# Reading the interface between a minibinder and a nucleotidase

The starting design is a 64-residue minibinder that lays a helix and a strand against a nucleotidase from Nitrososphaerota. Every structure and binding effect described here is computed, and none is measured.

Target: MNIPGPTKTFALDFDSVLADTMVIWVKEYNERHHTNITKNDIYAWDISKILPITPEEISKLFNYVWEYRWQEIPPCEPNQNRTIENIHESGFRISILTRRERPTVSYVARWLDHHDVFSDDLIFVYDAMPKSEYPFDFILDDSPINLIDVTAPKIGILFDQPWNKDFQWPLRIKSLQNAPGIVLGEDKKII

Starting design: MSYSDNMDIVEILLDEIAESVSDSSSRKTFEFNIGGLQVEVTVEPSDDGDDSSFRIVALRIRRR

The two are predicted to dock like this:
């Protein structure tokens, strides 16, 4: 059997999967509001239900962090590039698939280069189109909204974060290091 | 294989597309080659405009 099957795609969210954006978001919030919250205090997806801040101010602060503080944003974990390259070298295309506002795009590119994070493509979604409509076989995302529409044969993997602890999902991982066991194991069984 | 090397050119391209698209009534994707990158820009008619108003709704940057 030497006829190759279609190349599979592993999609990753950017914020709170690769870039630990909320560490700096809460730091900027604390500086402006004279508070001492941490990332762990953000225990629900809708931050406006936790903090006295409007959705518009949440978005403005997110954009400010990326425009002025992007260099301070750490990776969510060490050695992400090595894990991604392992999946890529096993025959997967790597797609970064992120929903965000247009002015922050160049800072994402700078962050990825600075941290040596490889991908075959980088997709920015500016509208309400569900991520499930994009081409991938697997997606790793911290947002329940991005996963709820992902159905077979596509596989959604929830990246564990404080704001999704109460969301019930079959495949939840705490580290990108756990992704190869899921995506390569299923691929090998098919071949 | 650097994304950031060409982002200034990509941003200029996005601005030019936003200013010059006037003849599409539906979602449309433009494809460009910029350095070592293949860039796809998707636009659709603006929610606020009923004329030739368009907005960029997706950007895909691929390595070739």
């Amino acid at each position: 059997m030497n006829i190759p099957g279609p190349t599979k795609t592993f999609a990753l969210d950017f914020d709170s999967v690769l870039a630990d954006t909320m560490v700096i978001w809460v730091k900027e919030y604390n500086e402006r509001h004279h508070t001492n919250i941490t990332k762990n205090d953000i225990y629900a997806w809708d931050i406006s239900k936790i903090l006295p801040i409007t959705p518009e101010e949440i978005s403005k602060l997110f954009n400010y962090v990326w425009e002025y503080r992007w260099q301070e944003i750490p990776p969510c974990e060490p050695n992400q590039n090595r894990t991604i390259e392992n999946i890529h070298e096993s025959g997967f295309r790597i797609s970064i698939l992120t929903r965000r506002e247009r002015p922050t795009v160049s800072y994402v590119a700078r962050w990825l280069d600075h941290h040596d994070v490889f991908s075959d493509d980088l997709i920015f979604v500016y509208d309400a189109m569900p991520k499930s409509e994009y081409p991938f076989d697997f997606i790793l995302d911290d947002s329940p909204i991005n996963l709820i529409d992902v159905t077979a044969p596509k596989i959604g993997i929830l990246f564990d974060q404080p704001w999704n602890k109460d969301f019930q999902w079959p495949l939840r991982i705490k580290s990108l290091q756990n992704a190869p066991g899921i995506v390569l194991g299923e691929d090998k069984k098919i071949i | 294989m650097s994304y950031s090397d060409n982002m200034d050119i990509v941003e200029i391209l996005l601005d030019e597309i936003a200013e010059s698209v006037s003849d599409s009534s539906s979602r449309k994707t433009f494809e460009f080659n910029i350095g070592g990158l293949q860039v796809e820009v998707t636009v659709e008619p603006s929610d606020d405009g009923d004329d030739s108003s368009f907005r960029i709704v997706a950007l895909r940057i691929r390595r070739r």

The binder's third strand pairs with the target, backbone to backbone: V57, L59, I61 and R63 hydrogen-bond to target Y126, F124, L122 and D120, respectively. Alongside, the binder's helix rests Y3, S4 and M7 around target A109, while L14 and D15 meet target R102. Each variant is compared with its parent, the best design so far.

## Y3K, L14K and L59D

Do these mutations make the binder bind better? No, predicted binding stays about the same.

Neither lysine finds a steady partner, whereas Y3 touched target A109, L112 and L122, and L14 touched target R102. The pose shifts, and D59 forms a salt bridge with target R102, which may offset those losses. The parent stays.

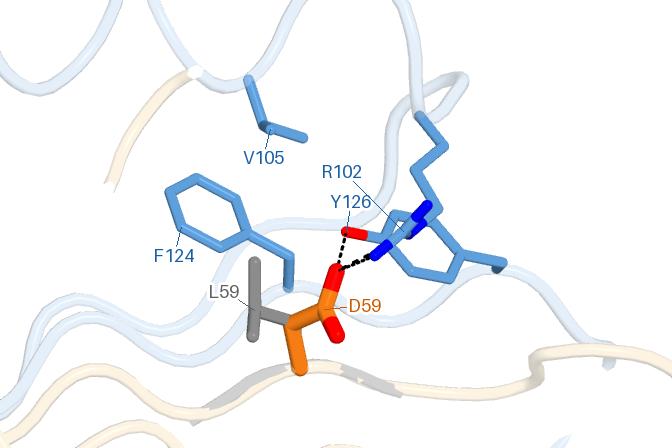
L59D is shown with the old side chain gray, the new one orange, and target R102, V105, F124 and Y126 blue. Each close-up shows one of several predicted models, with close polar atoms joined by dashes; some don't hold up in repeat predictions, and the text doesn't count them.

## S4W and L59Y

Does this variant bind more tightly or more loosely? More loosely, by prediction.

Y59 adds contact with target V105, but W4 gives up serine's hydrogen bonds to target D113, and binder Y3 loses several contacts. The bulky tryptophan may unsettle this end of the helix.

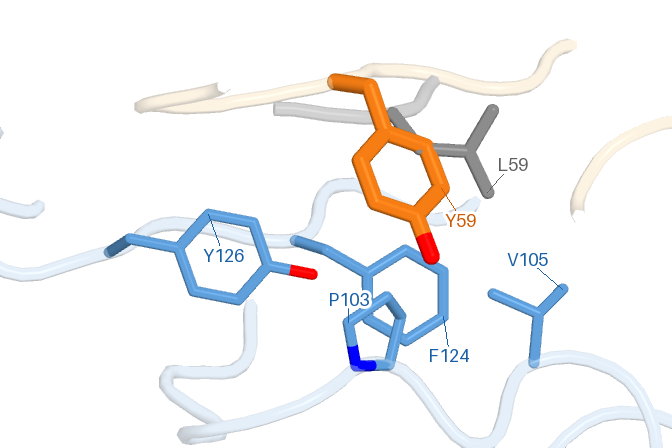
L59Y is shown with target P103, V105, F124 and Y126.

## M7Q, L59M and R62Y

Is this trio likely to gain or lose affinity? It is predicted to lose a great deal.

In the parent, M7 lies against target S106 and A109, L59 against target F124 and Y126, and R62 against target D121. The variant cannot be placed reliably, so there are no new contacts to explain the loss.

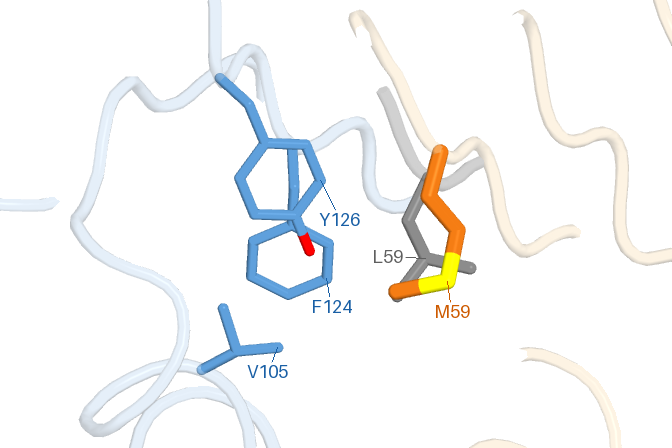
L59M appears beside target V105, F124 and Y126.

## Y3F, V57A and I61L

Does binding survive these mutations intact? Yes, and it is predicted to improve, making this variant the parent.

F3 loses tyrosine's hydrogen bonds and rests on target D121 and L122. A57 adds a backbone hydrogen bond to target D127, and L61 adds packing against target L122. A closer fit along the strand may explain the gain, though no mutation can take the credit alone.

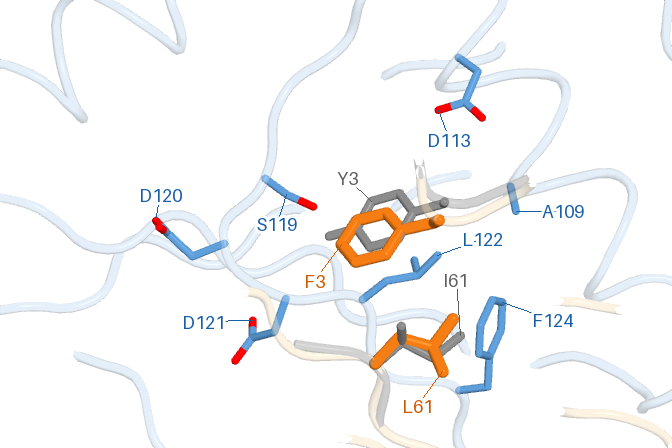
Y3F and I61L are shown among target residues including D121, L122 and F124.

## F3Y, I56L and L59I

Which direction does binding move here? Downward, in the prediction.

Y3 recovers its hydrogen bonds to target D113 and S119, while L56 and I59 keep their predecessors' partners. Binder E11 loses its backbone hydrogen bond to target R102. Restoring hydrogen bonds in one place need not improve the whole interface.

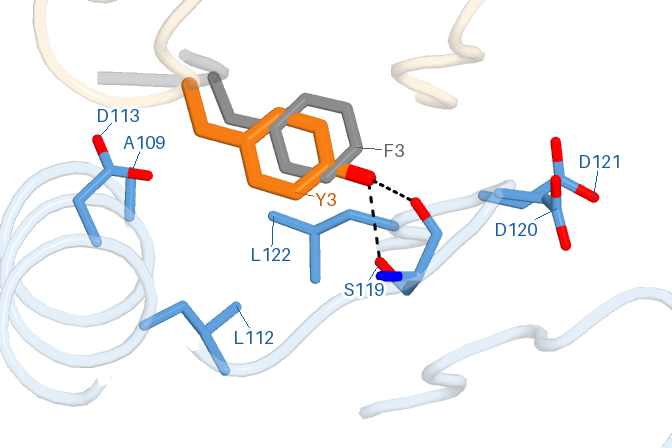
F3Y appears with target residues including D113, S119 and L122.

## M7F, E11I and L59M

Is binding lost with this combination? Yes, computed binding declines sharply.

F7 adds contact with target V105, but I11 forfeits glutamate's salt bridge and hydrogen bond to target R102, and M59 loses target Y126. Trading a charged partner for a side chain that only grazes the target plausibly contributes.

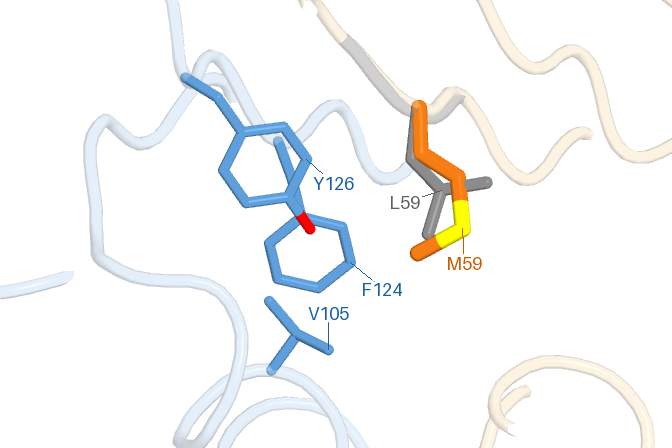
L59M is drawn against target V105, F124 and Y126.

## S4M, D15A and L61K

Does the binder do better with these three? No, it is predicted to bind far worse.

No dependable pose emerges. The mutations remove a hydroxyl that bonded to target D113, a carboxylate paired with target R102 and a leucine resting on target L122. Any of these could matter.

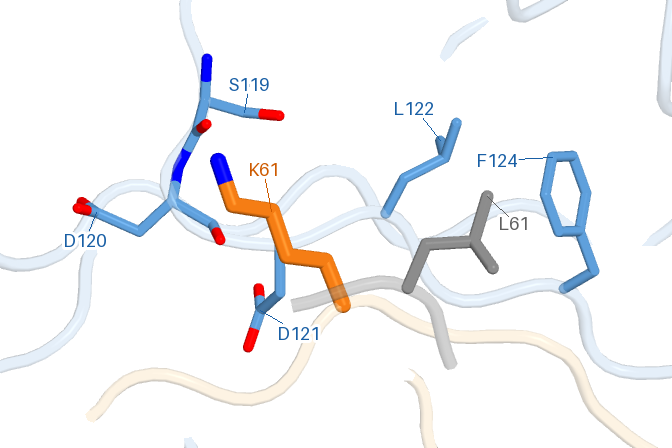
L61K, laid onto the parent's pose, is shown with target S119, D120, D121, L122 and F124.

## A18L, A58S and R60I

Is the grip tighter or looser than the parent's? Tighter, as modelled, and all three mutations carry forward.

L18 and S58 only brush the target. I60 keeps contact with target I123 and removes a positive charge near target R93, while binder R62 takes over the salt bridge to target D121. Relief of repulsion is a reasonable, though unisolated, explanation.

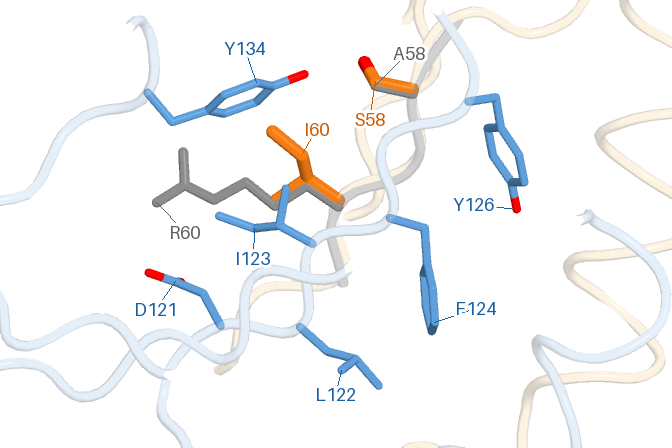
R60I and A58S appear with target residues including D121, I123 and Y134.

## M7Y and I60F

Should we expect this pair to gain or lose affinity? The prediction is a large loss.

F60 reaches target Y134 as well as I123. Y7 trades target A109 for V105, and binder E11 loses its backbone hydrogen bond to target R102. A rigid ring may fit beneath the helix less readily than flexible methionine.

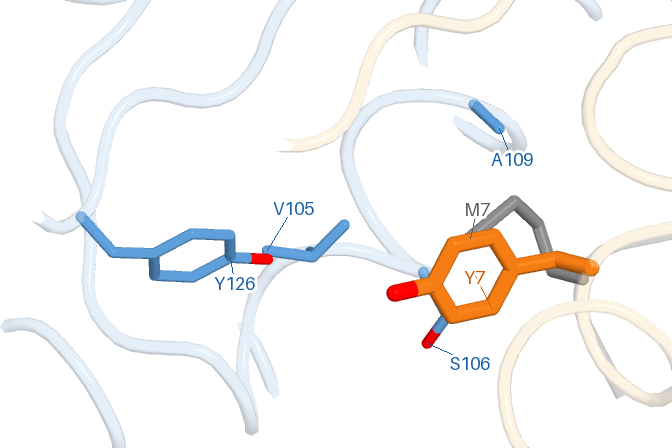
M7Y is shown with target V105, S106, A109 and Y126.

## I56V, A57E and L61K

Does binding come through these changes intact? No, it weakens greatly in the prediction.

The pose shifts. V56 takes over the backbone bond to target Y126, E57 turns to target Y134, and K61 loses both pairing and packing with target L122. The strand seems to slip, perhaps because lysine suits that hydrophobic site poorly.

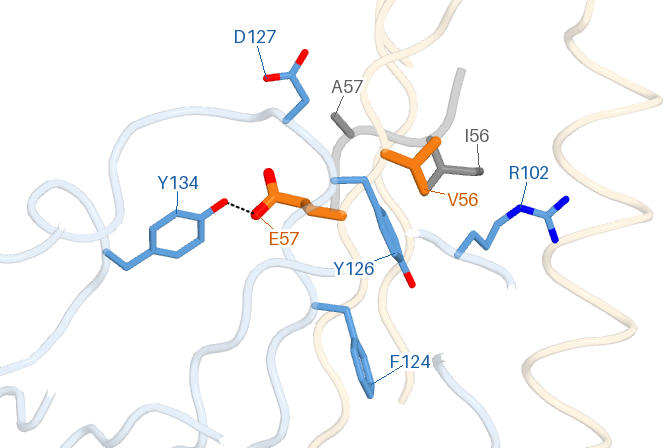
A57E and I56V are drawn with target residues including Y126, D127 and Y134.

## S2H and L59V

Which way does binding move with this pair? Hardly anywhere: the prediction stays about flat, and the parent is kept.

H2 preserves the hydrogen bond to target D113. V59 still pairs with target F124 and touches target Y126, so a smaller hydrophobic residue appears adequate.

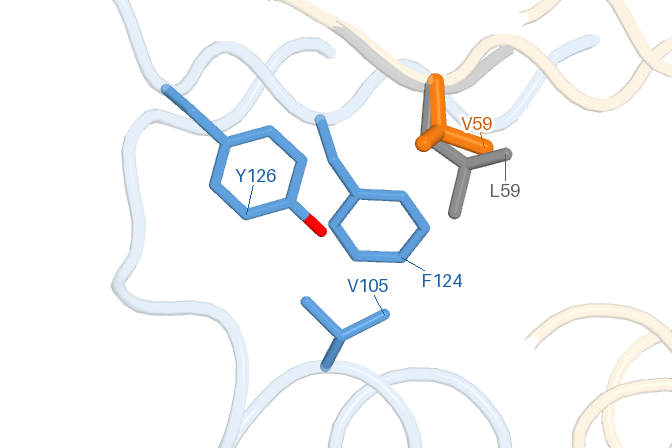
L59V appears beside target V105, F124 and Y126.

## E11R, A57Y and R63N

Do these mutations cost binding? Yes, predicted binding falls steeply.

R11 loses the salt bridge to target R102 and brings positive charge near target R110, a likely penalty. Y57 reaches target M129 and E133 but drops the backbone bond to target D127, and N63 loses the hydrogen bond to target S119.

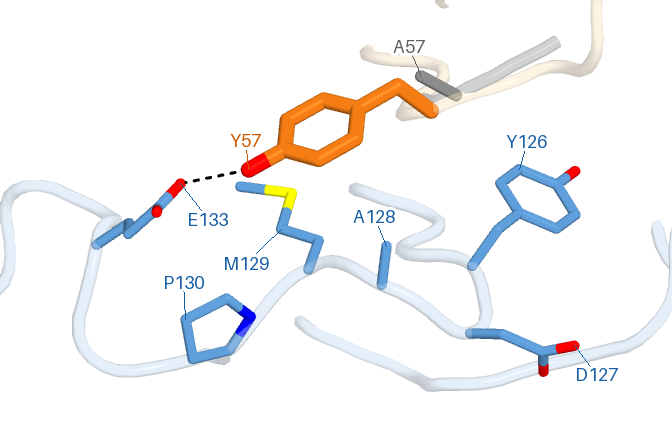
A57Y is shown with target residues including Y126, D127, M129 and E133.

## L14V and I56A

Does this pair make the binder bind better? Yes, predicted binding goes up, and the variant becomes the parent.

V14 still touches target R102, and A56 still touches target Y126. Binder M7 gains target V105, binder L59 regains target Y126, and binder L61 moves its packing from target L122 to F124. Smaller side chains may let their neighbours settle closer, although binder R62 loses its salt bridge.

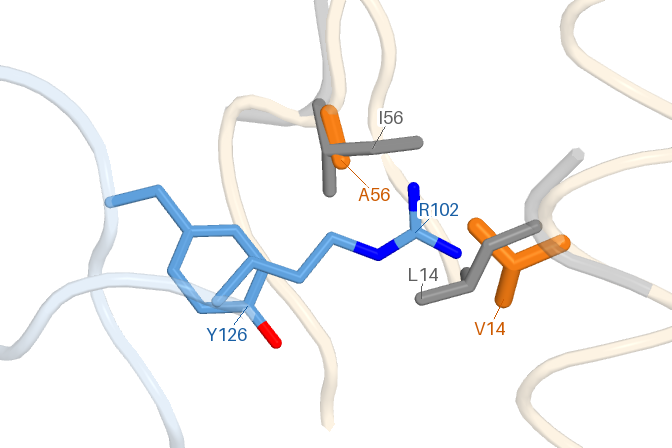
I56A and L14V are shown with target R102 and Y126.

## S4A and I9R

Does this variant hold on more tightly or more loosely? Neither: it is predicted to bind about as well, so the parent remains.

Like serine, A4 sits against target A109 and R110, suggesting that the hydroxyl is dispensable here. Binder position 9 has no lasting target contact with either side chain.

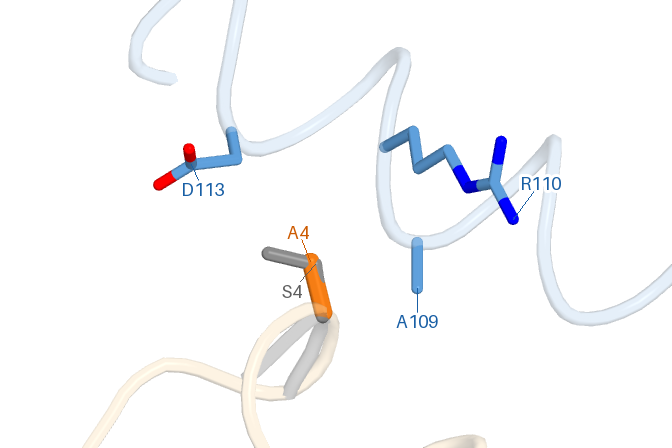
S4A appears with target A109, R110 and D113.

## F3W, V14L and E44P

Is affinity likely to rise or fall with these three? It is predicted to fall a long way.

W3 touches more of the target, L14 keeps target R102, and P44 removes a negative charge near target D127. Binder M7 loses target V105, but the contacts hardly explain so large a drop. Proline, which lacks a backbone NH, might disturb the binder's second strand.

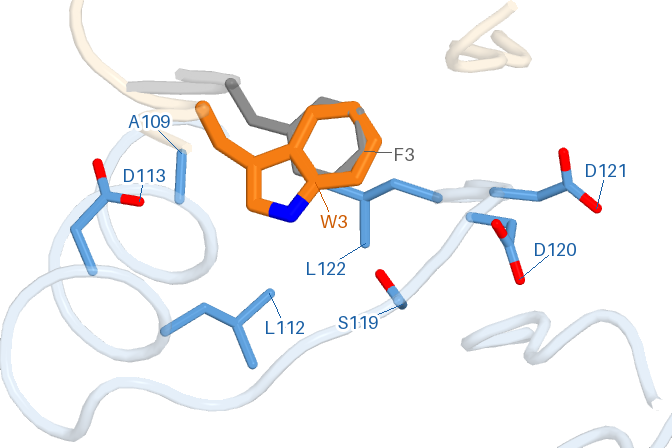
F3W is drawn among target residues including A109, L112 and L122.

## E44H, S58E and L61K

Does binding survive this combination? No, modelled binding weakens severely.

H44 hydrogen-bonds to target D127, and E58 forms a salt bridge with target R102 and a backbone bond with target F124. However, the pose shifts, K61 loses its pairing with target L122, and binder M7 leaves target V105 and S106. The new polar contacts apparently cannot compensate for a displaced strand.

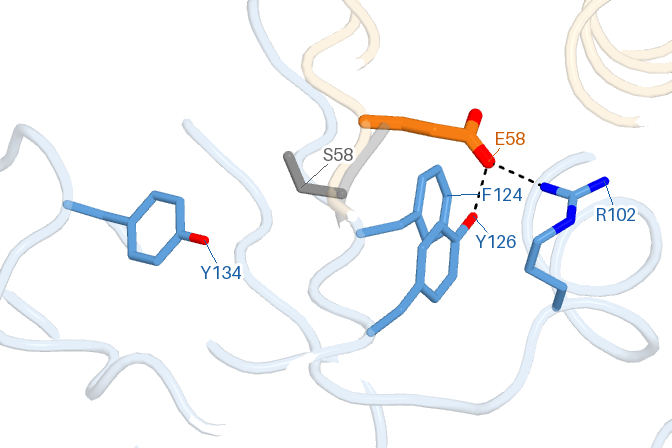
S58E is shown with target R102, F124, Y126 and Y134.

## What the target asks of a binder

The best design carries Y3F, L14V, A18L, I56A, V57A, A58S, R60I and I61L. It has a confidently modelled interface and is predicted to bind far better than the start.

Final design: MSFSDNMDIVEILVDEILESVSDSSSRKTFEFNIGGLQVEVTVEPSDDGDDSSFRAASLILRRR

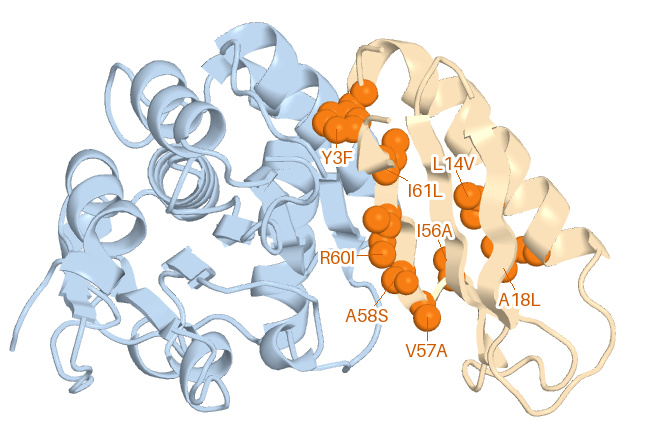
The final complex shows the target in pale blue, the binder in pale orange, and side chains that differ from the start as orange spheres.

Because the mutations come in groups, preferences at single positions are inferences. Above all, the predictions favor keeping binder positions 57, 59, 61 and 63 paired with the target's backbone. They favor small side chains at 56 and 57, an uncharged isoleucine at 60 against target I123, and leucine at 61. Leucine or valine serves at 59, where aspartate is also tolerated in a shifted pose.

Along the binder's helix, they favor phenylalanine at 3, a small residue at 4 and methionine at 7, with valine at 14 and acidic residues at 11 and 15 facing target R102.

They argue against lysine at binder position 61, replacing binder M7 or E11, and glutamate or tyrosine at 57. Every variant with one of those changes is predicted to bind far worse, even when it picks up new contacts.